# Mutating a nanobody against a HicB family protein

The starting design is a 121-residue nanobody modelled on a bacterial HicB family protein. All structures and effects on binding here come from computation, and none is measured.

Target: MMRYRGYEARVEPDPRAGILHGEVVGIRDVITFQAESADQIEQAFHDSVDYYLGFCRRRGEHPETPGQ

Starting design: QVQLQESGGGLVQPGGSLRLSCAASGRIPSENLMSWFRQAPGKEREFVATALSTKPIYFYADSVQGRFTVSRDNAKNTVYLQMNSLKPEDTAVYYCAIDNLDTESGGPDYWGQGTQVTVSS

In silico complex, binder last:
């Protein structure tokens, strides 16, 4: 399980699409990301968290954190 | 300026499906978020789903997880919302919005006119 900035994500292969599918866990908001390879999936996770935090900030919303 | 035009709304029975489209035109920022929001009568506008322009990163509200899928076609500057397993509580005006990630402005920079979705037996 990957960790970044207090978030965790799980990754599942999608063989039909030939990609890896990731989802952040432990929060109600749904954050998903994809990458073509294992080399790229960790960066895709980091990017997804960074964009989520920015998205919440721009909307004046408090981002969810795990264990809230 | 950016102009957004939604389409695909309508009346559908519970359990049904609809696909919304939103085409963006004008001076579209290269790094942007295209999002769907909705507003039911007497309620605050709420976030539904968003897709990033440059990477396959998607956000969804908890209430639509597993039922709605956002996607986009960057060649057409169009975002889609596939809505499955629709419920009466999904009844709302659905708005498309675009947020320019190159600025520090709060919230989406441009909004569409909205498209009505009604889920009723």
């Amino acid at each position: 399980m990957m960790r970044y900035r207090g978030y965790e994500a799980r990754v599942e292969p999608d063989p039909r699409a030939g990609i890896l599918h990731g989802e952040v866990v432990g929060i109600r908001d749904v954050i998903t990301f994809q990458a073509e390879s294992a080399d790229q999936i960790e960066q895709a996770f980091h990017d997804s968290v960074d964009y989520y935090l920015g998205f919440c900030r721009r909307r004046g919303e408090h981002p969810e954190t795990p264990g809230q | 300026q950016v102009q957004l035009q939604e389409s695909g709304g309508g009346l559908v029975q519970p359990g049904g499906s609809l696909r919304l489209s939103c085409a963006a035109s004008g001076r579209i920022p290269s790094e942007n978020l295209m999002s769907w929001f909705r507003q039911a009568p007497g309620k605050e506008r709420e976030f539904v789903a968003t897709a990033l322009s440059t990477k396959p990163i998607y956000f969804y509200a908890d209430s639509v997880q597993g039922r709605f899928t956002v996607s986009r076609d960057n060649a057409k500057n169009t975002v889609y919302l596939q809505m499955n397993s629709l419920k009466p509580e999904d009844t709302a005006v659905y708005y498309c919005a675009i947020d320019n990630l190159d600025t520090e402005s709060g919230g989406p920079d441009y909004w569409g006119q909205g498209t009505q979705v009604t889920v009723s037996s």

Numbering runs sequentially along each chain, not by an antibody scheme. Mutations always refer to the binder.

The binder's Pro56, Tyr58 and Tyr60, in and just after CDR2, pair backbone to backbone with the target's strand residues Gln34, Thr32 and Val30. Side chains from CDR1, CDR2 and the framework gather around Tyr51 and Phe55 on a target helix. The binder's Lys55 forms a salt bridge with target Asp47, and CDR3 reaches target Arg58 near the helix's end.

## Round 1: K55P and F59L

How do K55P and F59L alter the way the binder recognises the target?

Prediction: Recognition worsens greatly. No reliable pose emerges. In CDR2, Lys55 had paired with target Asp47, and Phe59 had nestled against target Ile31, Tyr51, Tyr52 and Phe55. Proline removes the charge and leucine the aromatic ring, so either could be responsible. The starting design stays.

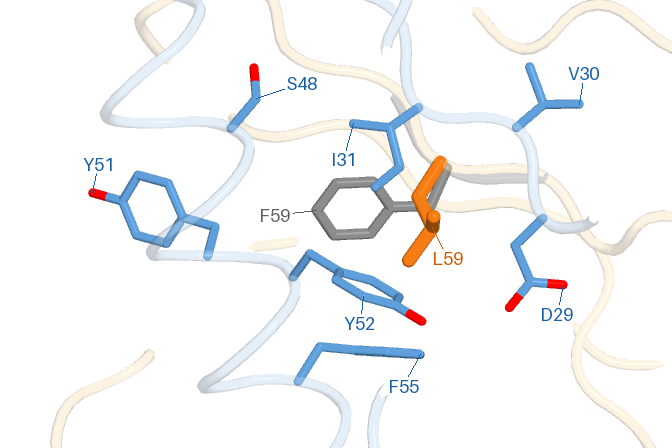
F59L near target Ile31, Tyr51, Tyr52 and Phe55, with the old side chain gray, the new one orange and target residues blue. Throughout, dashed lines are the polar contacts of just the one model drawn; some don't hold up in repeat predictions, and the text doesn't count them.

## Round 2: S35R and T50V

Is the S35R, T50V variant a downgrade from the best design so far?

Prediction: Yes, a large downgrade. The model cannot place this binder confidently. Ser35 in CDR1 had grazed target Phe55, and Thr50 in CDR2 had rested on it. A long, charged arginine may not fit there, though valine's loss of the hydroxyl could also matter.

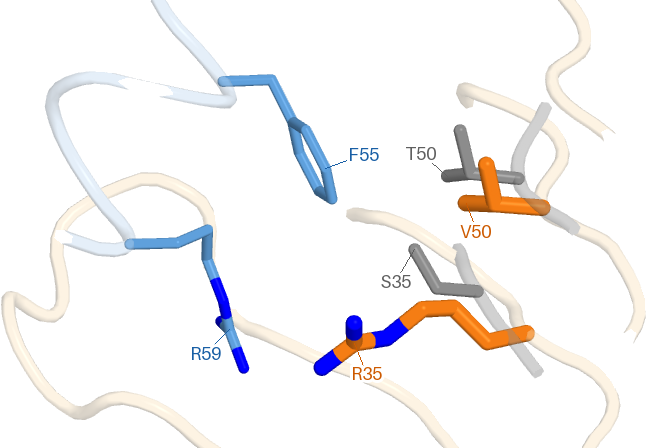
S35R and T50V with target Phe55 and Arg59.

## Round 3: S35T, P56H and I57H

Do S35T, P56H and I57H help or harm binding?

Prediction: They harm it badly. The pose becomes uncertain. Besides enlarging Ser35, the mutations replace CDR2's Pro56, which paired with target Gln34, and Ile57, which lay against target Asp47 and Ser48. Polar histidine rings may fit poorly between strand and helix.

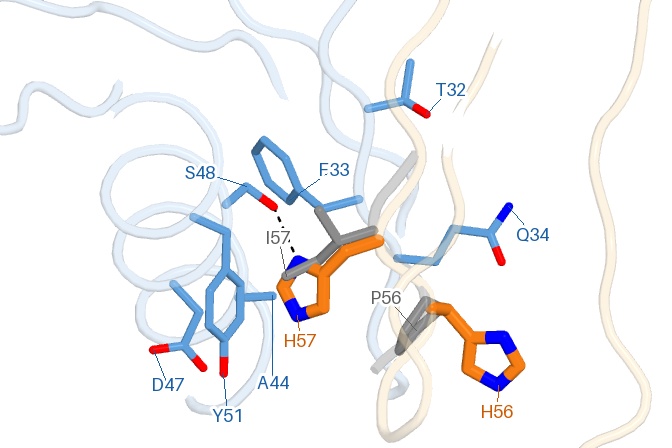
P56H and I57H with target Gln34, Asp47 and Ser48.

## Round 4: S35D, L52R and L101N

What do S35D, L52R and L101N do to recognition?

Prediction: It becomes far worse. No dependable pose remains. Leu52 in CDR2 had leaned on target Tyr51, and Leu101 in CDR3 had brushed target Tyr51 and Arg58. Together, the mutations bring charged and polar groups to an aromatic patch that probably prefers nonpolar neighbours.

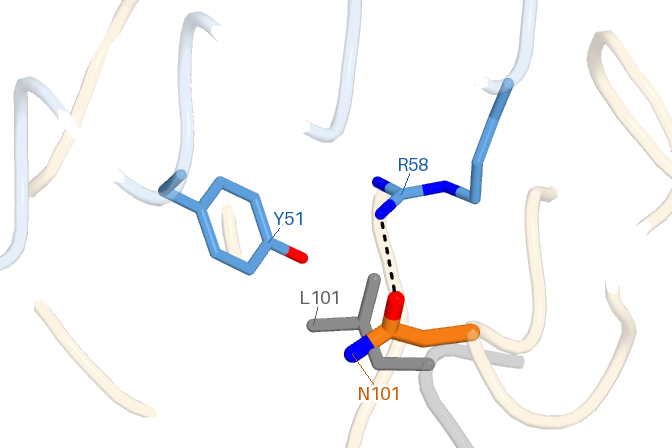
L101N with target Tyr51 and Arg58.

## Round 5: P56E and Y58N

Should P56E with Y58N count as a downgrade?

Prediction: Yes, a severe one. Both CDR2 positions keep their backbone pairing with target Gln34 and Thr32. However, position 58 loses an additional hydrogen bond to Thr32, and framework Gln65 loses its bond to target Glu23. Proline's rigidity or tyrosine's bulk may help support this strand.

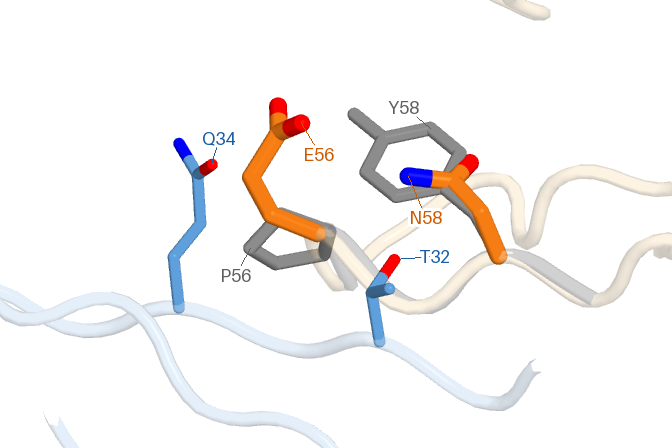
P56E and Y58N with target Thr32 and Gln34.

## Round 6: D99F

Does D99F help or harm binding?

Prediction: It helps. In CDR3, Asp99's salt bridge with target Arg58 gives way to a ring lying against target Phe55 and Arg59. The binder's Asp109 now bridges to Arg58, and Gly107 bonds to it differently. The gain probably comes from covering nonpolar surface while the charge keeps a partner. D99F is carried forward.

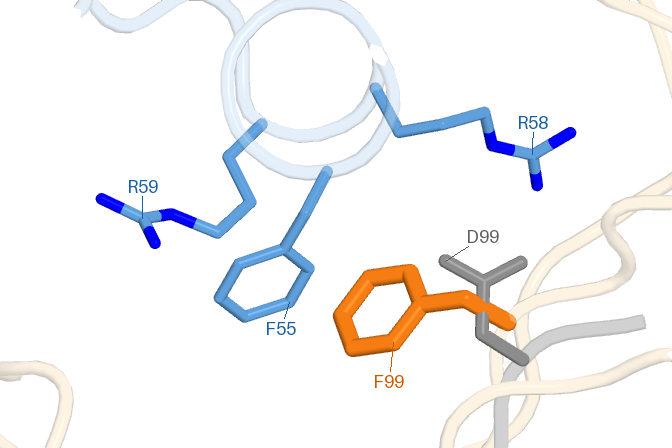
D99F with target Phe55, Arg58 and Arg59.

## Round 7: S35Y

How does S35Y change recognition?

Prediction: Recognition worsens sharply. Tyrosine contacts target Phe55 more fully than serine did, and framework Asp62 gains a hydrogen bond to target Asp29. But CDR1's Glu31 leaves target Tyr51, and binder Tyr58 loses a bond to target Thr32. Position 35 seems short of room, which fits the earlier replacements, all larger than serine.

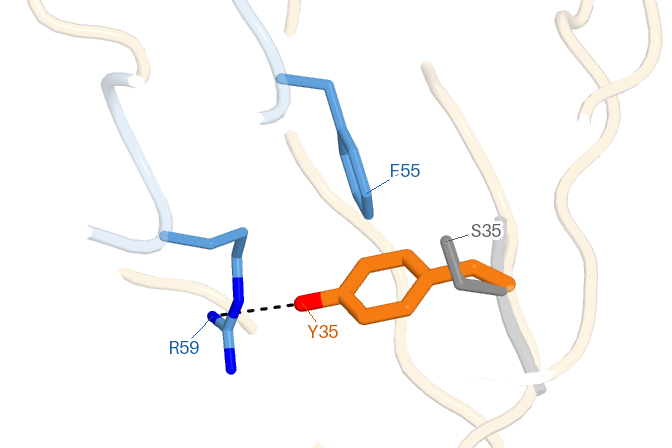
S35Y with target Phe55 and Arg59.

## Round 8: N100D and S105G

Is the N100D, S105G variant a downgrade from the best design so far?

Prediction: No, an upgrade. Both CDR3 positions go from skimming target Arg58 to hydrogen bonding with it through backbone groups, and binder Thr103 and Gly107 add bonds to it too. Aspartate's charge and glycine's flexibility may help the loop wrap the arginine. Both mutations are kept.

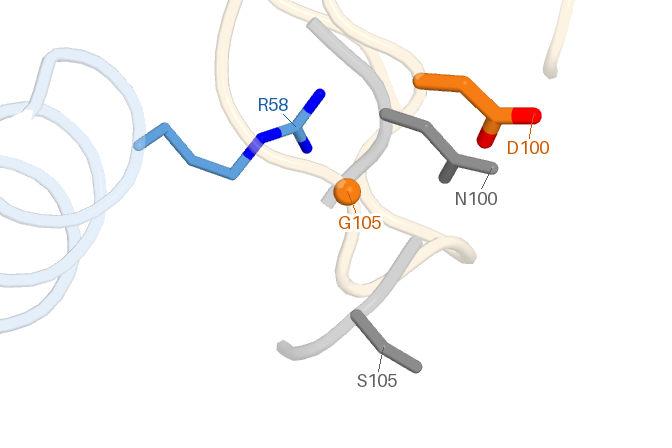
N100D and S105G with target Arg58.

## Round 9: D109E

Does D109E help or harm binding?

Prediction: It harms it. This CDR3 mutation keeps the charge yet loses the salt bridge with target Arg58. The binder also loses Thr103's bond to Arg58, Phe99's contact with target Arg59 and Gln65's bond to target Glu23. The longer side chain probably misplaces the carboxylate, so Asp109 stays.

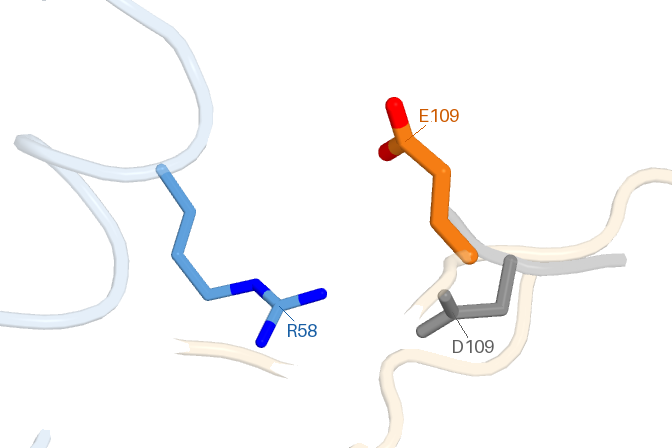
D109E with target Arg58.

## Round 10: L33F, E104P and G106I

How do L33F, E104P and G106I affect recognition?

Prediction: Recognition improves. In CDR1, Phe33 reaches target Tyr51 as well as the Phe55 that leucine touched. In CDR3, Pro104 gives up a salt bridge with target Arg57, while Ile106 settles against target Gly60. Binder Lys55 also gains contact with Tyr51. The added packing plausibly outweighs the lost bridge, and all three mutations are kept.

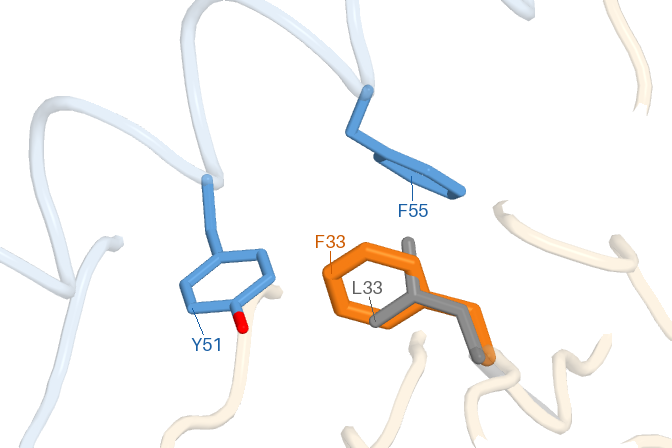
L33F with target Tyr51 and Phe55.

## Round 11: F33N

Is F33N a step down from the best design so far?

Prediction: Yes, a downgrade. Asparagine loses target Tyr51 and scarcely reaches target Phe55. Binder Glu31 also leaves Tyr51, and Phe37 takes over from Phe99 against target Arg59. A small polar group apparently cannot cover the target's rings as phenylalanine does.

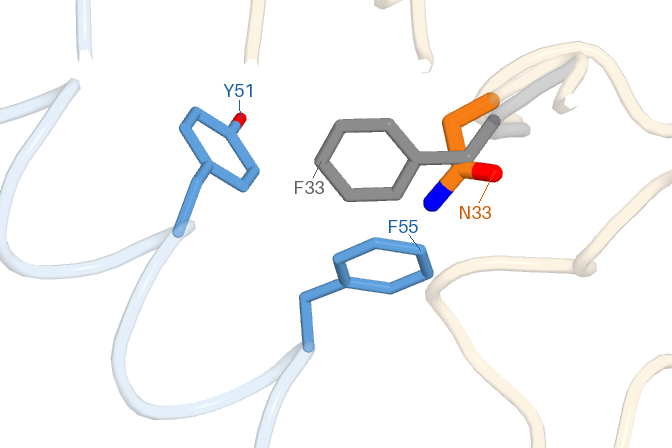
F33N with target Tyr51 and Phe55.

## Round 12: L101V and T103S

Do L101V and T103S help or harm binding?

Prediction: Neither, really. In CDR3, Leu101 had come to rest on target Tyr51, which the shorter valine only brushes. Position 103 shifts its backbone hydrogen bond from target Arg58 to Arg57, and binder Ile57 slips off Tyr51. These contacts seem adjustable, and the best design so far stands.

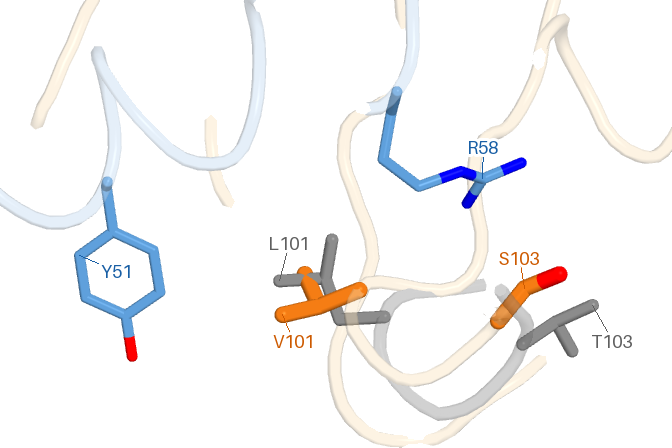
L101V and T103S with target Tyr51 and Arg58.

## Round 13: K55I and F59W

How do K55I and F59W alter recognition?

Prediction: It deteriorates greatly. In CDR2, Ile55 still touches target Asp47 but cannot form the salt bridge, and it loses target Tyr51. Trp59 keeps target Ile31 and Tyr52 but loses Tyr51 and Phe55. Hydrogen bonds to target Thr32 and Glu23 also go. Lost charge, excess bulk or both may be to blame.

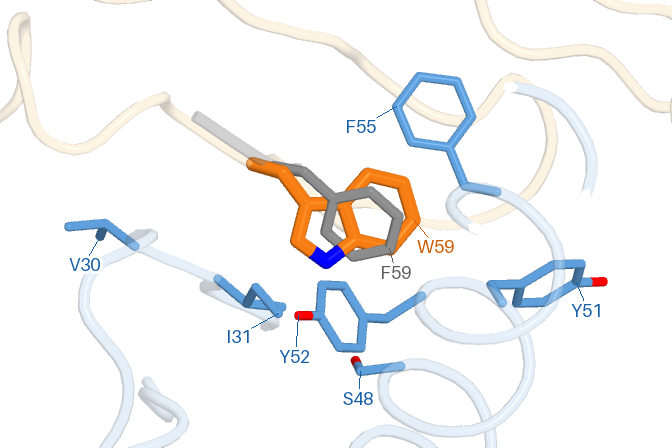
F59W with target Ile31, Tyr51, Tyr52 and Phe55.

## Round 14: S35N, I57F and Y58D

Would S35N, I57F and Y58D make a downgrade?

Prediction: Yes, a large one. No convincing pose is found, so explanations are tentative. Asparagine may crowd position 35, phenylalanine may overfill Ile57's place against target Asp47, Ser48 and Tyr51, and aspartate may form a poorer strand than Tyr58 beside target Thr32.

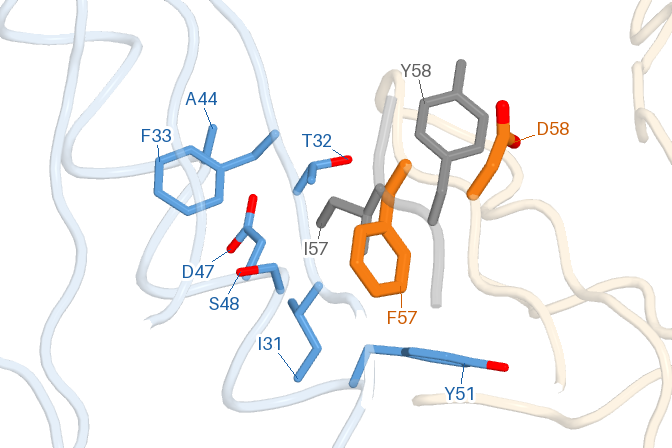
I57F and Y58D with target Thr32, Asp47, Ser48 and Tyr51.

## Round 15: F33L and Y58T

Do F33L and Y58T help or harm binding?

Prediction: They harm it greatly. Leu33 keeps target Phe55, but both it and binder Ile57 lose target Tyr51. Thr58 preserves the backbone pairing and hydrogen bonds with target Thr32. These modest contact changes do not fully explain so large a drop.

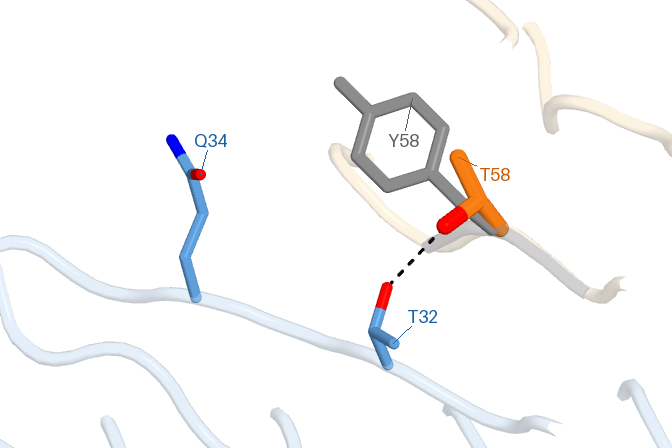
Y58T with target Thr32 and Gln34.

## Round 16: L52T, F59K and I106M

What happens to recognition with L52T, F59K and I106M?

Prediction: It worsens greatly. Thr52 keeps target Tyr51 and adds Phe55, while Met106 loses the contact with target Gly60. Lys59 forms salt bridges with target Asp29 and Glu61 but abandons Ile31, Tyr51 and Tyr52, and binder Glu31 leaves Tyr51 too. The new charge pairs probably cannot replace the lost packing.

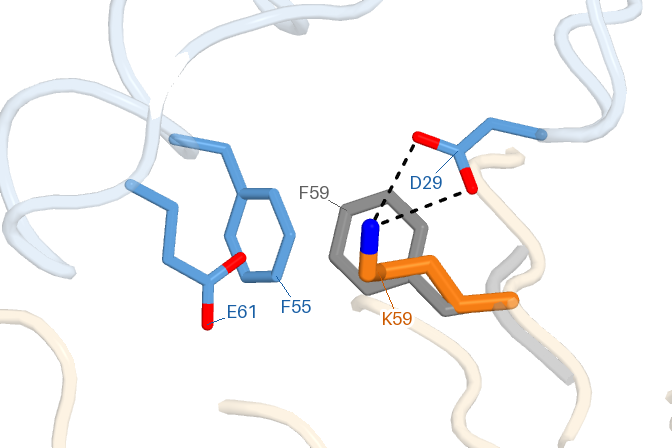
F59K with target Asp29, Phe55 and Glu61, the old binder laid onto the new pose.

## Round 17: T103G and G105R

Is the T103G, G105R variant a downgrade from the best design so far?

Prediction: No, essentially a lateral move. Both CDR3 positions keep their backbone hydrogen bonds to target Arg58, which may explain why such different side chains are tolerated. It also suggests that glycine is not essential at 105. Neither mutation is kept.

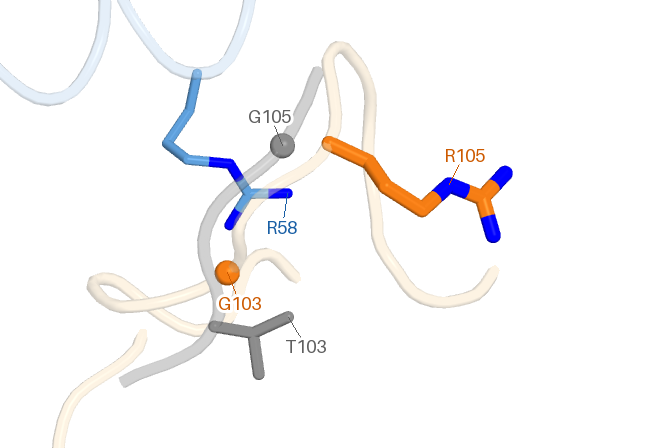
T103G and G105R with target Arg58.

## Round 18: L101V and T103N

Do L101V and T103N help or harm binding?

Prediction: Neither, really. Valine again loosens the contact with target Tyr51, and Asn103 keeps the backbone bond to target Arg58. This stretch of CDR3 appears forgiving, and the best design so far is unchanged.

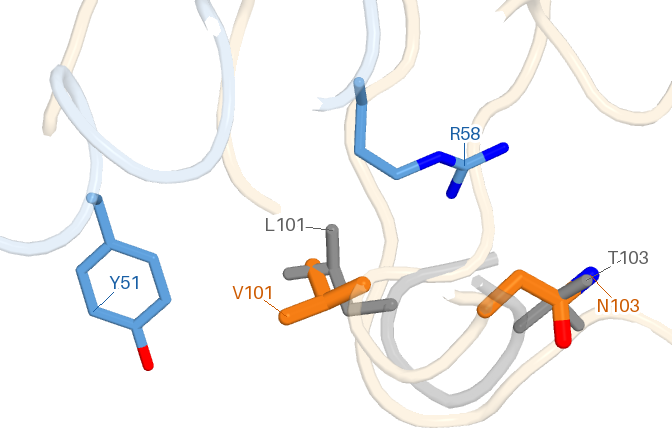
L101V and T103N with target Tyr51 and Arg58.

## The final design

The best design overall comes from round 10 and carries L33F, D99F, N100D, E104P, S105G and G106I. Its interface is modelled with confidence, and its predicted binding is far better than the starting design's.

Final design: QVQLQESGGGLVQPGGSLRLSCAASGRIPSENFMSWFRQAPGKEREFVATALSTKPIYFYADSVQGRFTVSRDNAKNTVYLQMNSLKPEDTAVYYCAIFDLDTPGIGPDYWGQGTQVTVSS

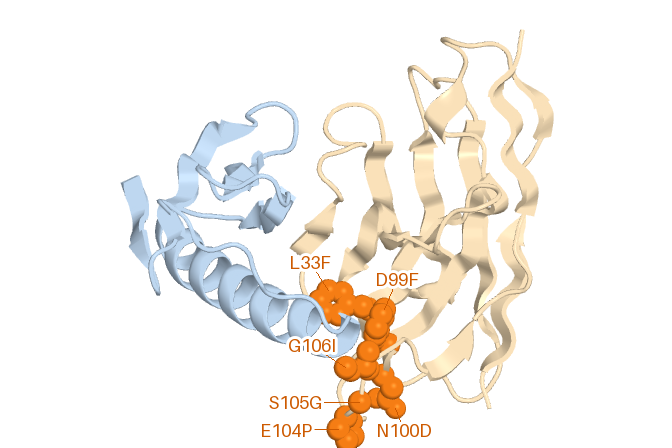
The whole final complex, with the target pale blue, the binder pale orange and side chains that differ from the start as orange spheres.

## What this target wants from a binder

The predictions favor nonpolar, especially aromatic, cover for target Tyr51 and Phe55, supplied by binder Phe33, Phe59 and Phe99 with support from Phe47, Thr50 and Leu52. They also favor keeping Pro56, Tyr58 and Tyr60 paired with the target strand, Ile57 against the helix, and Lys55 opposite target Asp47. The evidence for CDR2 is collective, since none of its mutations is tested alone.

Around target Arg58, the predictions favor a CDR3 loop rich in backbone hydrogen bonds, with aspartate rather than glutamate at 109. Binder positions 101, 103 and 105 tolerate the substitutions tried in rounds 12, 17 and 18.

They disfavor enlarging binder Ser35, placing a small polar residue at 33, and trading aromatic packing for extra salt bridges.